# Redesigning a minibinder for an Arthrobacter polyketide cyclase

The target is a polyketide cyclase from Arthrobacter, or possibly one domain of it.

Target sequence: MDSYGGRALICAAPETVWTVITDSSGYPEWDSGIAGPIGDIGHEQSIRVRPAGLARPVTVAVHRYGDDAMSWTFRLPGKLFKAVRTITVRAEHGKTRLVVRDDFTGPLRTLIQKHNPGLSRSADRFACGVRARAEKLS

Starting binder sequence: DEKDEEEADEILRKAAELIKEALRDSDDGGGPETSARISKAVDKVLQKYKKPDARINVSEVIQELINALLDIVDEEEERRRRS

Structure prediction before any mutation:
């Protein structure tokens, strides 16, 4: 398993941070590292996203854990590759702590990362984008 | 470029070996029908890039393989929605 993280301490309310992450229609207005439209982000729903290094959209499963955490899961068949993004939002001393973690598993994980080198930075790019957008809205 | 063609050949062969090994392990990866579809999709990509006059770009080969696997995912999701 290969894991990558992005963290941000955000000068905005946790509710604002969460709204940035879950407002699908707002994604084109900030740098998330996701190209093109994104589907409705909800519990146990599938959304279509286009990763920056791919020429076509992919289906990603969304699972929400209450109102402060969620996961995004992408899979190739046969357990050949799986990418899980975990997003957590927590109040911290008048600010908001955002943690984004990407976990890659499966026998193709090294091959895919070698030919998509931005994958190792994508969690950090997402966290930074959320911070910038949330602070602008505040 | 002859170096890029040799590198792409090796990557394609390694990917095919990794996929075949994963399919023999046969976890809950979709069962025998899904494994057959994956094997067929891999073989189709391999045949496209084994032609004597084909120009091989490593990034293109990897994208074609991923796209073929994604087609299987999309078809399985479509079948589930119909049942």
């Amino acid at each position: 398993m290969d894991s990558y993280g992005g963290r941000a301490l955000i000068c905005a309310a946790p509710e604002t941070v969460w709204t940035v992450i879950t407002d699908s229609s707002g994604y084109p207005e900030w740098d998330s590292g996701i190209a093109g439209p994104i589907g409705d982000i909800g519990h146990e729903q599938s959304i279509r996203v286009r990763p920056a290094g791919l020429a076509r959209p992919v289906t990603v499963a969304v699972h929400r854990y209450g109102d402060d955490a969620m996961s995004w899961t992408f899979r190739l068949p046969g357990k050949l590759f799986k990418a899980v993004r975990t997003i957590t939002v927590r109040a911290e001393h008048g600010k908001t702590r955002l943690v984004v973690r990407d976990d890659f598993t499966g026998p193709l994980r090294t091959l895919i990362q070698k030919h998509n080198p931005g994958l190792s930075r994508s969690a950090d790019r997402f966290a930074c984008g959320v911070r910038a957008r949330a602070e602008k809205l505040s | 470029d002859e170096k890029d063609e040799e590198e792409a050949d090796e990557i394609l062969r390694k990917a095919a070996e990794l996929i075949k090994e994963a399919l023999r392990d046969s976890d809950d990866g979709g069962g025998p029908e899904t494994s057959a579809r994956i094997s067929k999709a891999v073989d189709k990509v391999l045949q496209k890039y084994k032609k004597p006059d084909a120009r091989i770009n490593v990034s293109e080969v990897i994208q074609e393989l991923i796209n073929a696997l994604l087609d299987i995912v999309d078809e399985e999701e479509e079948r589930r929605r119909r049942s």

All structures and binding outcomes here are computational predictions, and none has been measured.

## 1. L70W

The predicted effect of L70W on binding is severely detrimental. In the starting design, L70 on the binder's third helix rests against target residues R56, V58, F74 and L76. With tryptophan there, the binder has no reliable modelled position on the target. The large, rigid indole ring is probably too much for a site that accommodates leucine, and the starting design remains the baseline.

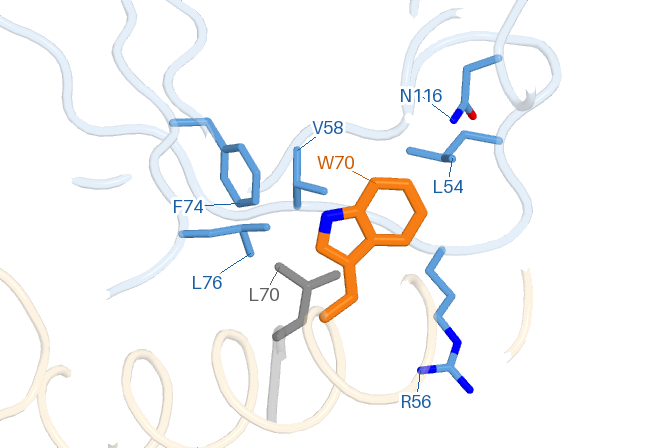
L70W, with the old side chain in gray, the new one in orange, and target residues including R56, V58, F74 and L76 in blue. Throughout, dashed lines are the polar contacts of just the one model drawn; some don't hold up in repeat predictions, and the text doesn't count them.

## 2. N67Q

The N67Q variant's predicted affinity sinks below the baseline. Binder N67, also on helix 3, lies against target R56 and forms a backbone hydrogen bond with it. Glutamine has the same amide on a longer arm, which may fit poorly at such close range, although the variant's placement is too uncertain to check. Asparagine stays.

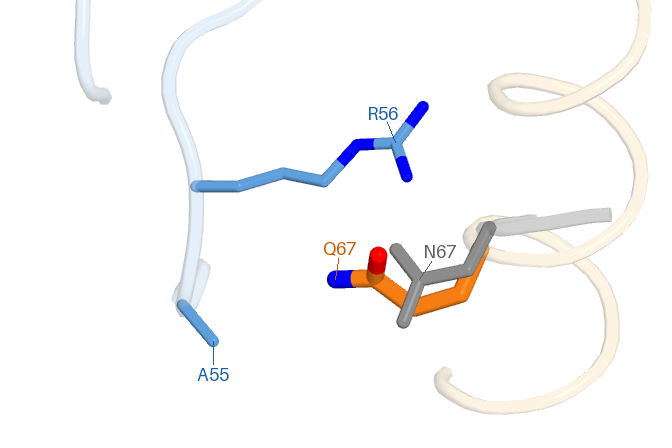
N67Q beside target A55 and R56.

## 3. L70I

With L70I, the modelled association of binder and target seems to improve. Isoleucine keeps leucine's contacts with target R56, V58 and F74 and gives up the one with L76, so the gain does not come from extra partners. Both side chains are hydrophobic and equal in size, which suggests that branching closer to the backbone suits the shape of this site. L70I enters the baseline.

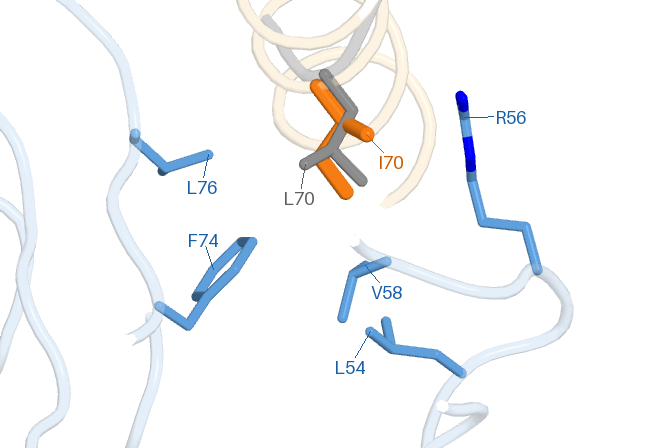
L70I among target L54, R56, V58, F74 and L76.

## 4. V58L, L69M and D71Y

Together, V58L, L69M and D71Y are predicted to disfavor complex formation. All sit on helix 3. Binder L58 touches target H115 as valine did, while M69 keeps target L76 but loses P77 and L80. Binder Y71 leans on target R56, but a neutral ring cannot replace aspartate's salt bridge to it.

The backbone hydrogen bond between binder N67 and target R56 also disappears. A looser hold on that arginine may outweigh the contacts gained elsewhere, though no single replacement can be blamed. None is kept.

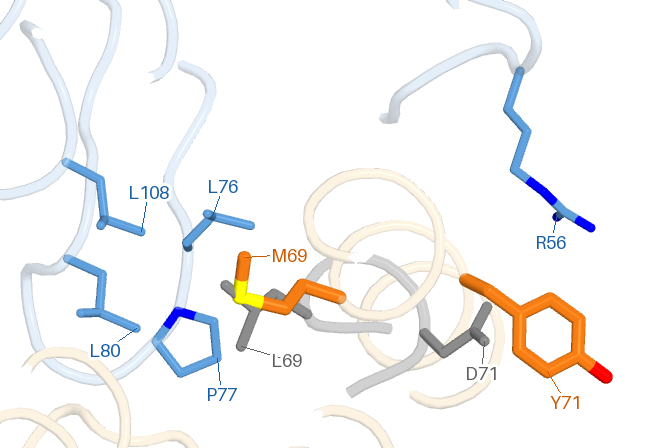
L69M and D71Y with target R56, L76, P77, L80 and L108.

## 5. D28E and I62L

The model suggests that D28E with I62L leaves affinity about where it was. In a binder loop, the longer E28 adds a salt bridge to target K79, which aspartate only rested against. On helix 3, L62 keeps target H115 but loses L111. The changes may cancel, or both may matter little. The baseline is unchanged.

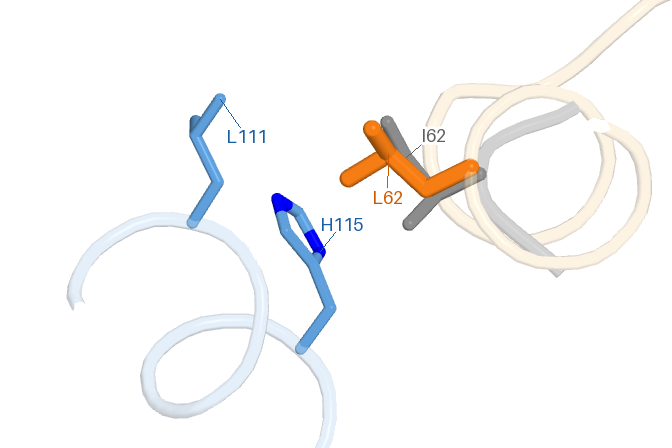
I62L next to target L111 and H115.

## 6. I19H

The computed effect of I19H on binding is detrimental. From the binder's first helix, I19 reaches target L80 and L108, whereas histidine reaches only L80. A polar ring is probably a poor partner for this greasy patch. New contacts nearby, including a salt bridge from binder E7 to target K114, apparently fail to compensate, and isoleucine stays.

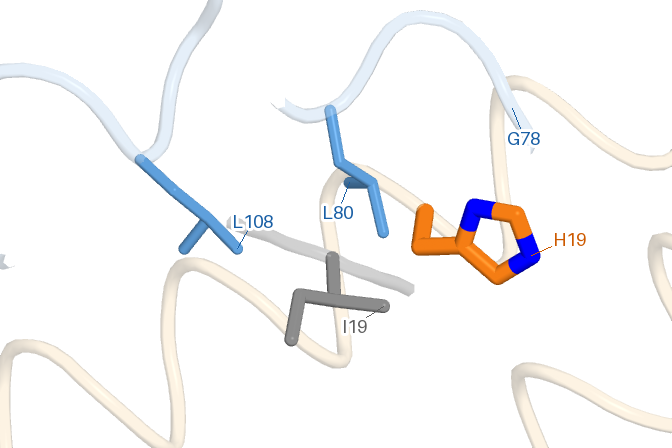
I19H near target G78, L80 and L108.

## 7. I62V and E77H

With I62V and E77H, the variant's predicted affinity stays roughly level with the baseline. The smaller valine still meets target L111 and H115. Farther along helix 3, binder E77 only grazes target S46 and T59, and histidine settles against T59 with no evident benefit. Both positions seem to allow some variation, but neither replacement is carried forward.

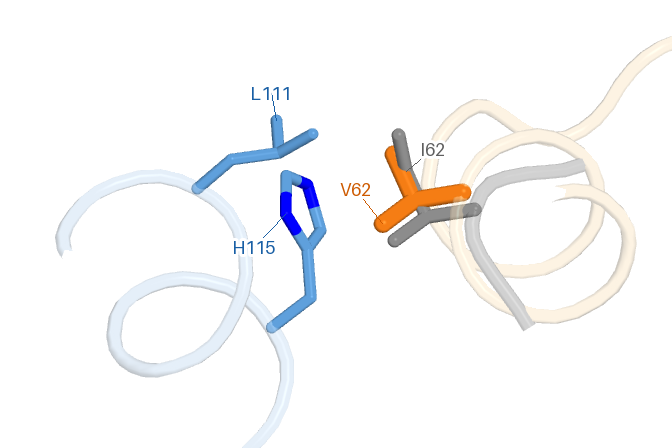
I62V alongside target L111 and H115.

## 8. I62M, L69Q and E77D

With I62M, L69Q and E77D, the modelled association seems to deteriorate sharply. No trustworthy arrangement of the complex emerges, so only the old contacts offer clues. Binder I62 meets target L111 and H115, binder E77 is peripheral, and binder L69 covers target L76, P77 and L80. Putting a polar amide on that nonpolar surface is a plausible culprit, but the variant does not isolate it. The baseline stands.

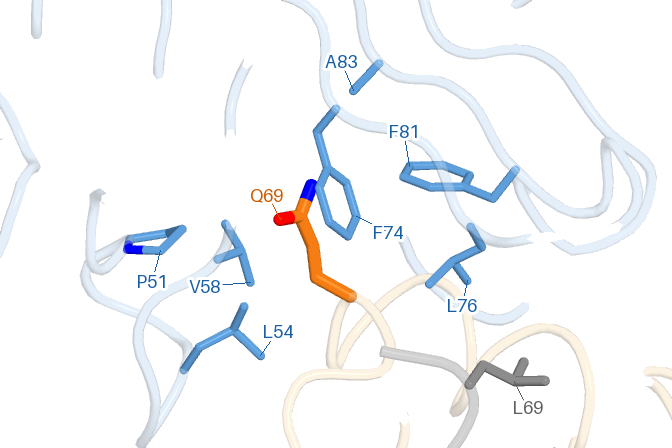
L69Q, with the variant overlaid on the earlier design's pose and target residues including V58, F74, L76 and F81 drawn.

## 9. G29E, I62E and L69A

G29E, I62E and L69A together are expected to disfavor complex formation. Binder loop position 29 makes no lasting contact before or after. Binder E62 stays against target L111 and H115, adding a salt bridge to K114 and a hydrogen bond to H115. Binder A69, however, reaches only target L76, and the neighboring I70 loses target V58 and F74.

Other binder residues pick up target P77 and L80, but the added contacts seem unable to make up for lost packing in the middle of helix 3. The variant is set aside.

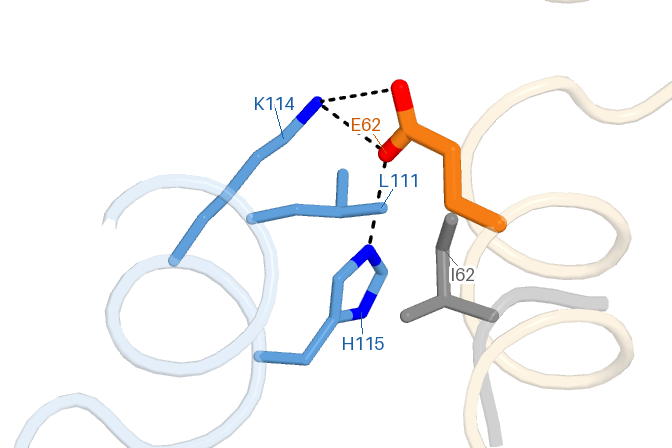
I62E with target L111, K114 and H115.

## 10. I70E

The model suggests that I70E leaves affinity lower than before. Glutamate still lies against target V58 and F74 and gains hydrogen bonds to T59. Meanwhile, target R56 loses its contact with this position, its backbone hydrogen bond with binder N67 and its salt bridge with binder D71. That disruption, along with the cost of placing a charge on a hydrophobic patch, probably explains the decline. Isoleucine is retained.

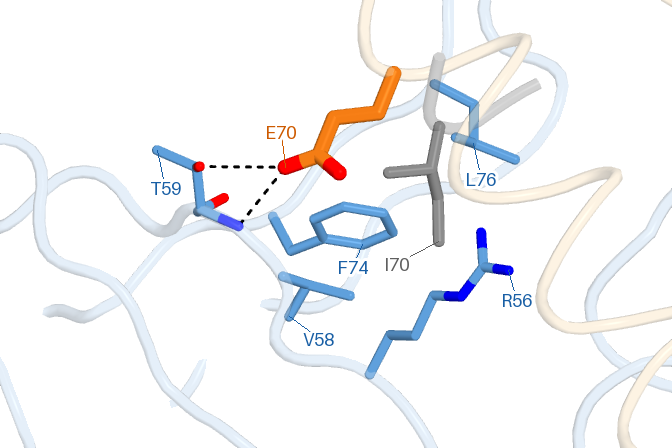
I70E amid target R56, V58, T59, F74 and L76.

## 11. V58E, N67S and V73Q

The combined effect of V58E, N67S and V73Q on predicted binding is favorable. Binder E58 still touches target H115 and brings a negative charge near K114. Binder S67 preserves the backbone hydrogen bond with target R56 and adds further hydrogen bonding to it, so a short polar side chain may fit where glutamine did not. Binder Q73 keeps target P77 and trades L76 for R75. Any of these could contribute, and all join the baseline.

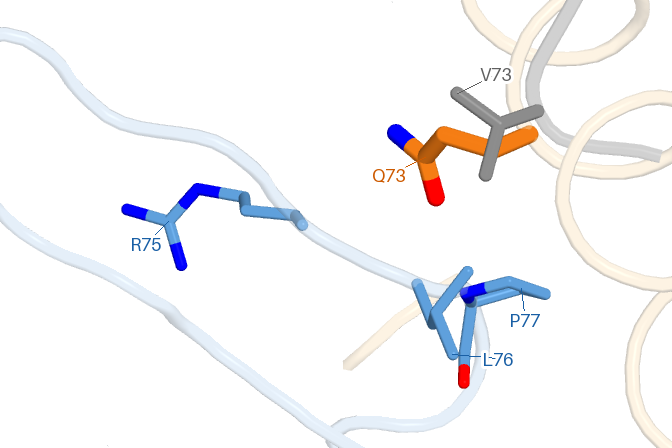
V73Q beside target R75, L76 and P77.

## 12. I62F

I62F is predicted to leave complex formation essentially unaffected. The ring keeps isoleucine's contacts with target L111 and H115 and extends to I112, while binder Q63 gains a hydrogen bond to the backbone of target G53. There is evidently room for an aromatic side chain, but the extra contacts bring no clear advantage, and the baseline keeps I62.

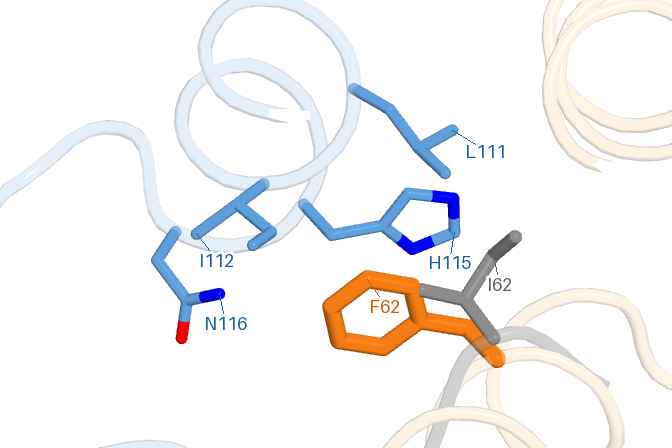
I62F with target L111, I112, H115 and N116.

## 13. L69M

The model suggests that L69M leaves affinity much as it was. Methionine holds on to target L76 and P77 and exchanges L80 for L108, so a flexible hydrophobic chain seems an adequate substitute for leucine. This hints that the other replacements drove the loss in variant 4, although the surrounding sequence differs. The baseline does not change.

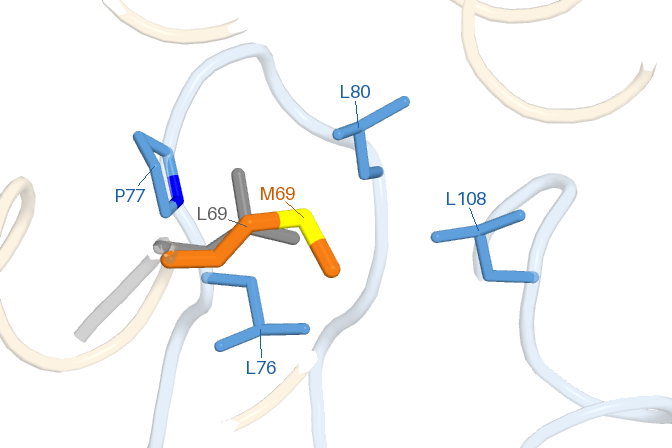
L69M among target L76, P77, L80 and L108.

## 14. L18Q and L69F

The computed effect of L18Q plus L69F on binding is favorable. Binder F69 covers target L76, P77 and L80, as leucine did, but with a broader face. On helix 1, position 18 switches from target P107 and L108 to L111.

Other contacts along that helix change too. Binder A22 gains target L108, binder L23 takes over target L80 from binder I19, and binder S26 hydrogen bonds to the backbone of target G78. The benefit could come from the ring, a better seated first helix, or both. The pair is carried forward.

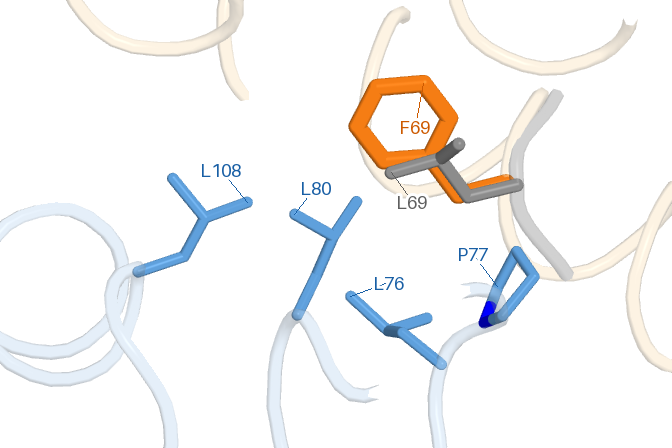
L69F with target L76, P77, L80 and L108.

## 15. E58N

The E58N variant's expected affinity falls below the baseline. Binder E58 rests on target H115, which the shorter, neutral asparagine only brushes. The recently gained contacts of binder Q18, A22 and L23 also vanish, though I19 regains target L80. Glutamate's reach, its charge near target K114, or both may help seat this end of helix 3, and it stays.

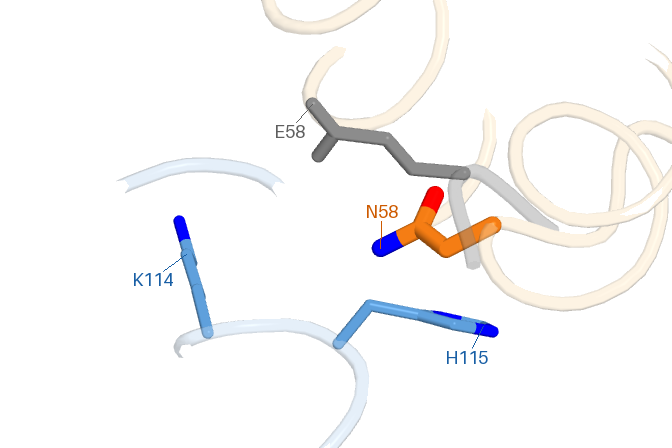
E58N near target K114 and H115.

## 16. D28P, E58L and Q63K

With D28P, E58L and Q63K, the predicted association seems to deteriorate. Proline gives up the binder loop's faint contact with target K79. Binder L58 still touches target H115 but carries no charge. Binder Q63 had hydrogen bonded to target N116 and the backbone of H115, whereas lysine finds no stable partner. The loss of these polar interactions is a reasonable explanation, though the replacements cannot be separated. None is adopted.

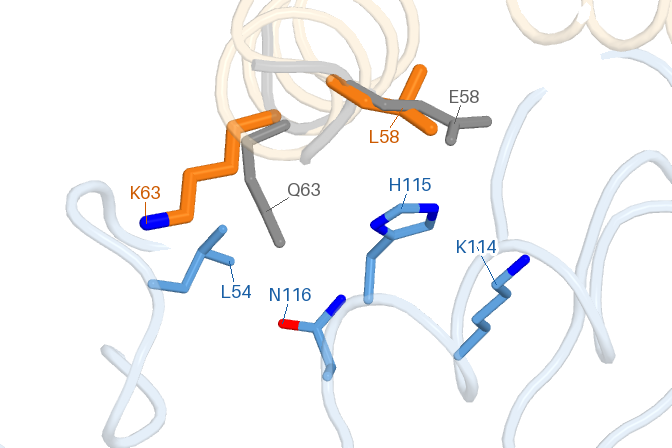
E58L and Q63K with target L54, K114, H115 and N116.

## 17. I62F

On the current baseline, I62F is predicted to favor complex formation. Phenylalanine meets target L111 and H115 just as isoleucine does, so the contacts alone do not explain the gain. The same replacement was neutral in variant 12, and the only sequence differences since then are L18Q and L69F. That pair may position the binder to make better use of the ring. I62F is kept.

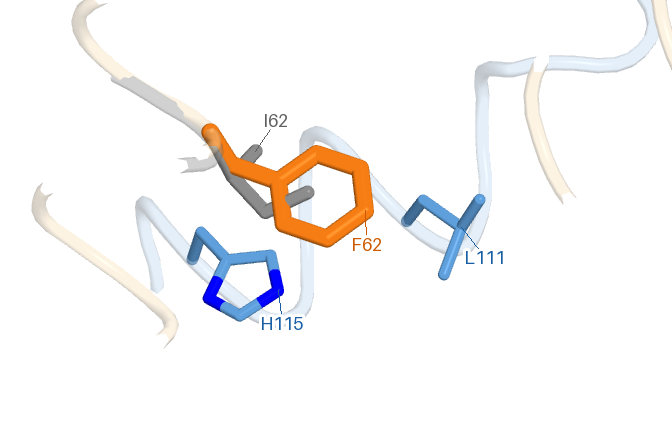
I62F beside target L111 and H115.

## The final design

Variant 17 is the best design overall, carrying L18Q, V58E, I62F, N67S, L69F, L70I and V73Q. It is predicted to bind far better than the starting design, and its interface is modelled with confidence.

Final binder sequence: DEKDEEEADEILRKAAEQIKEALRDSDDGGGPETSARISKAVDKVLQKYKKPDARINESEVFQELISAFIDIQDEEEERRRRS

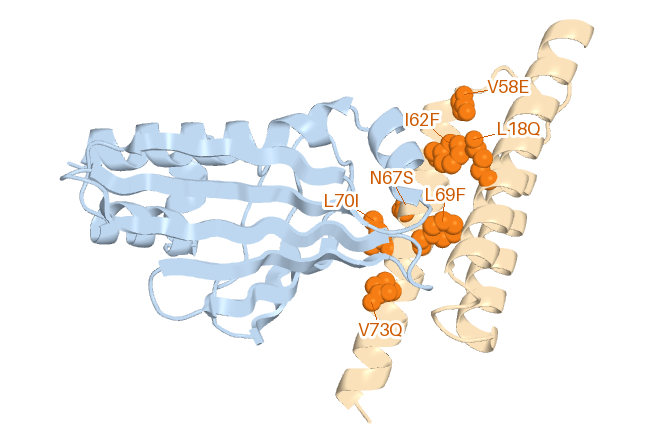
The final complex, with the target in pale blue, the binder in pale orange and the side chains that differ from the start as orange spheres.

## What this target wants from a binder

The predictions favor a closely fitted hydrophobic face on helix 3. At binder position 70, against target R56, V58 and F74, isoleucine does best of the residues tried. Position 69 suits a substantial nonpolar side chain over target L76, P77 and L80: leucine and methionine are comparable, and phenylalanine is part of an improved pair. Position 62, facing target L111 and H115, accepts several hydrophobic shapes, with phenylalanine helping once Q18 and F69 are present. On helix 1, isoleucine is preferred to histidine at position 19, beside target L108.

Around this core, the favored designs use polar side chains. Binder S67 hydrogen bonds to target R56, while binder D71 and D74 form salt bridges with it. Binder E58 lies against target H115 and, in the final model, pairs with K114.

The predictions argue against tryptophan or glutamate at binder position 70, glutamine at 67 and asparagine at 58. Less directly, they also discourage small or polar residues at 69. Above all, they favor preserving the central packing and the network around target R56, since variants that give these up fare worse even when they gain hydrogen bonds elsewhere.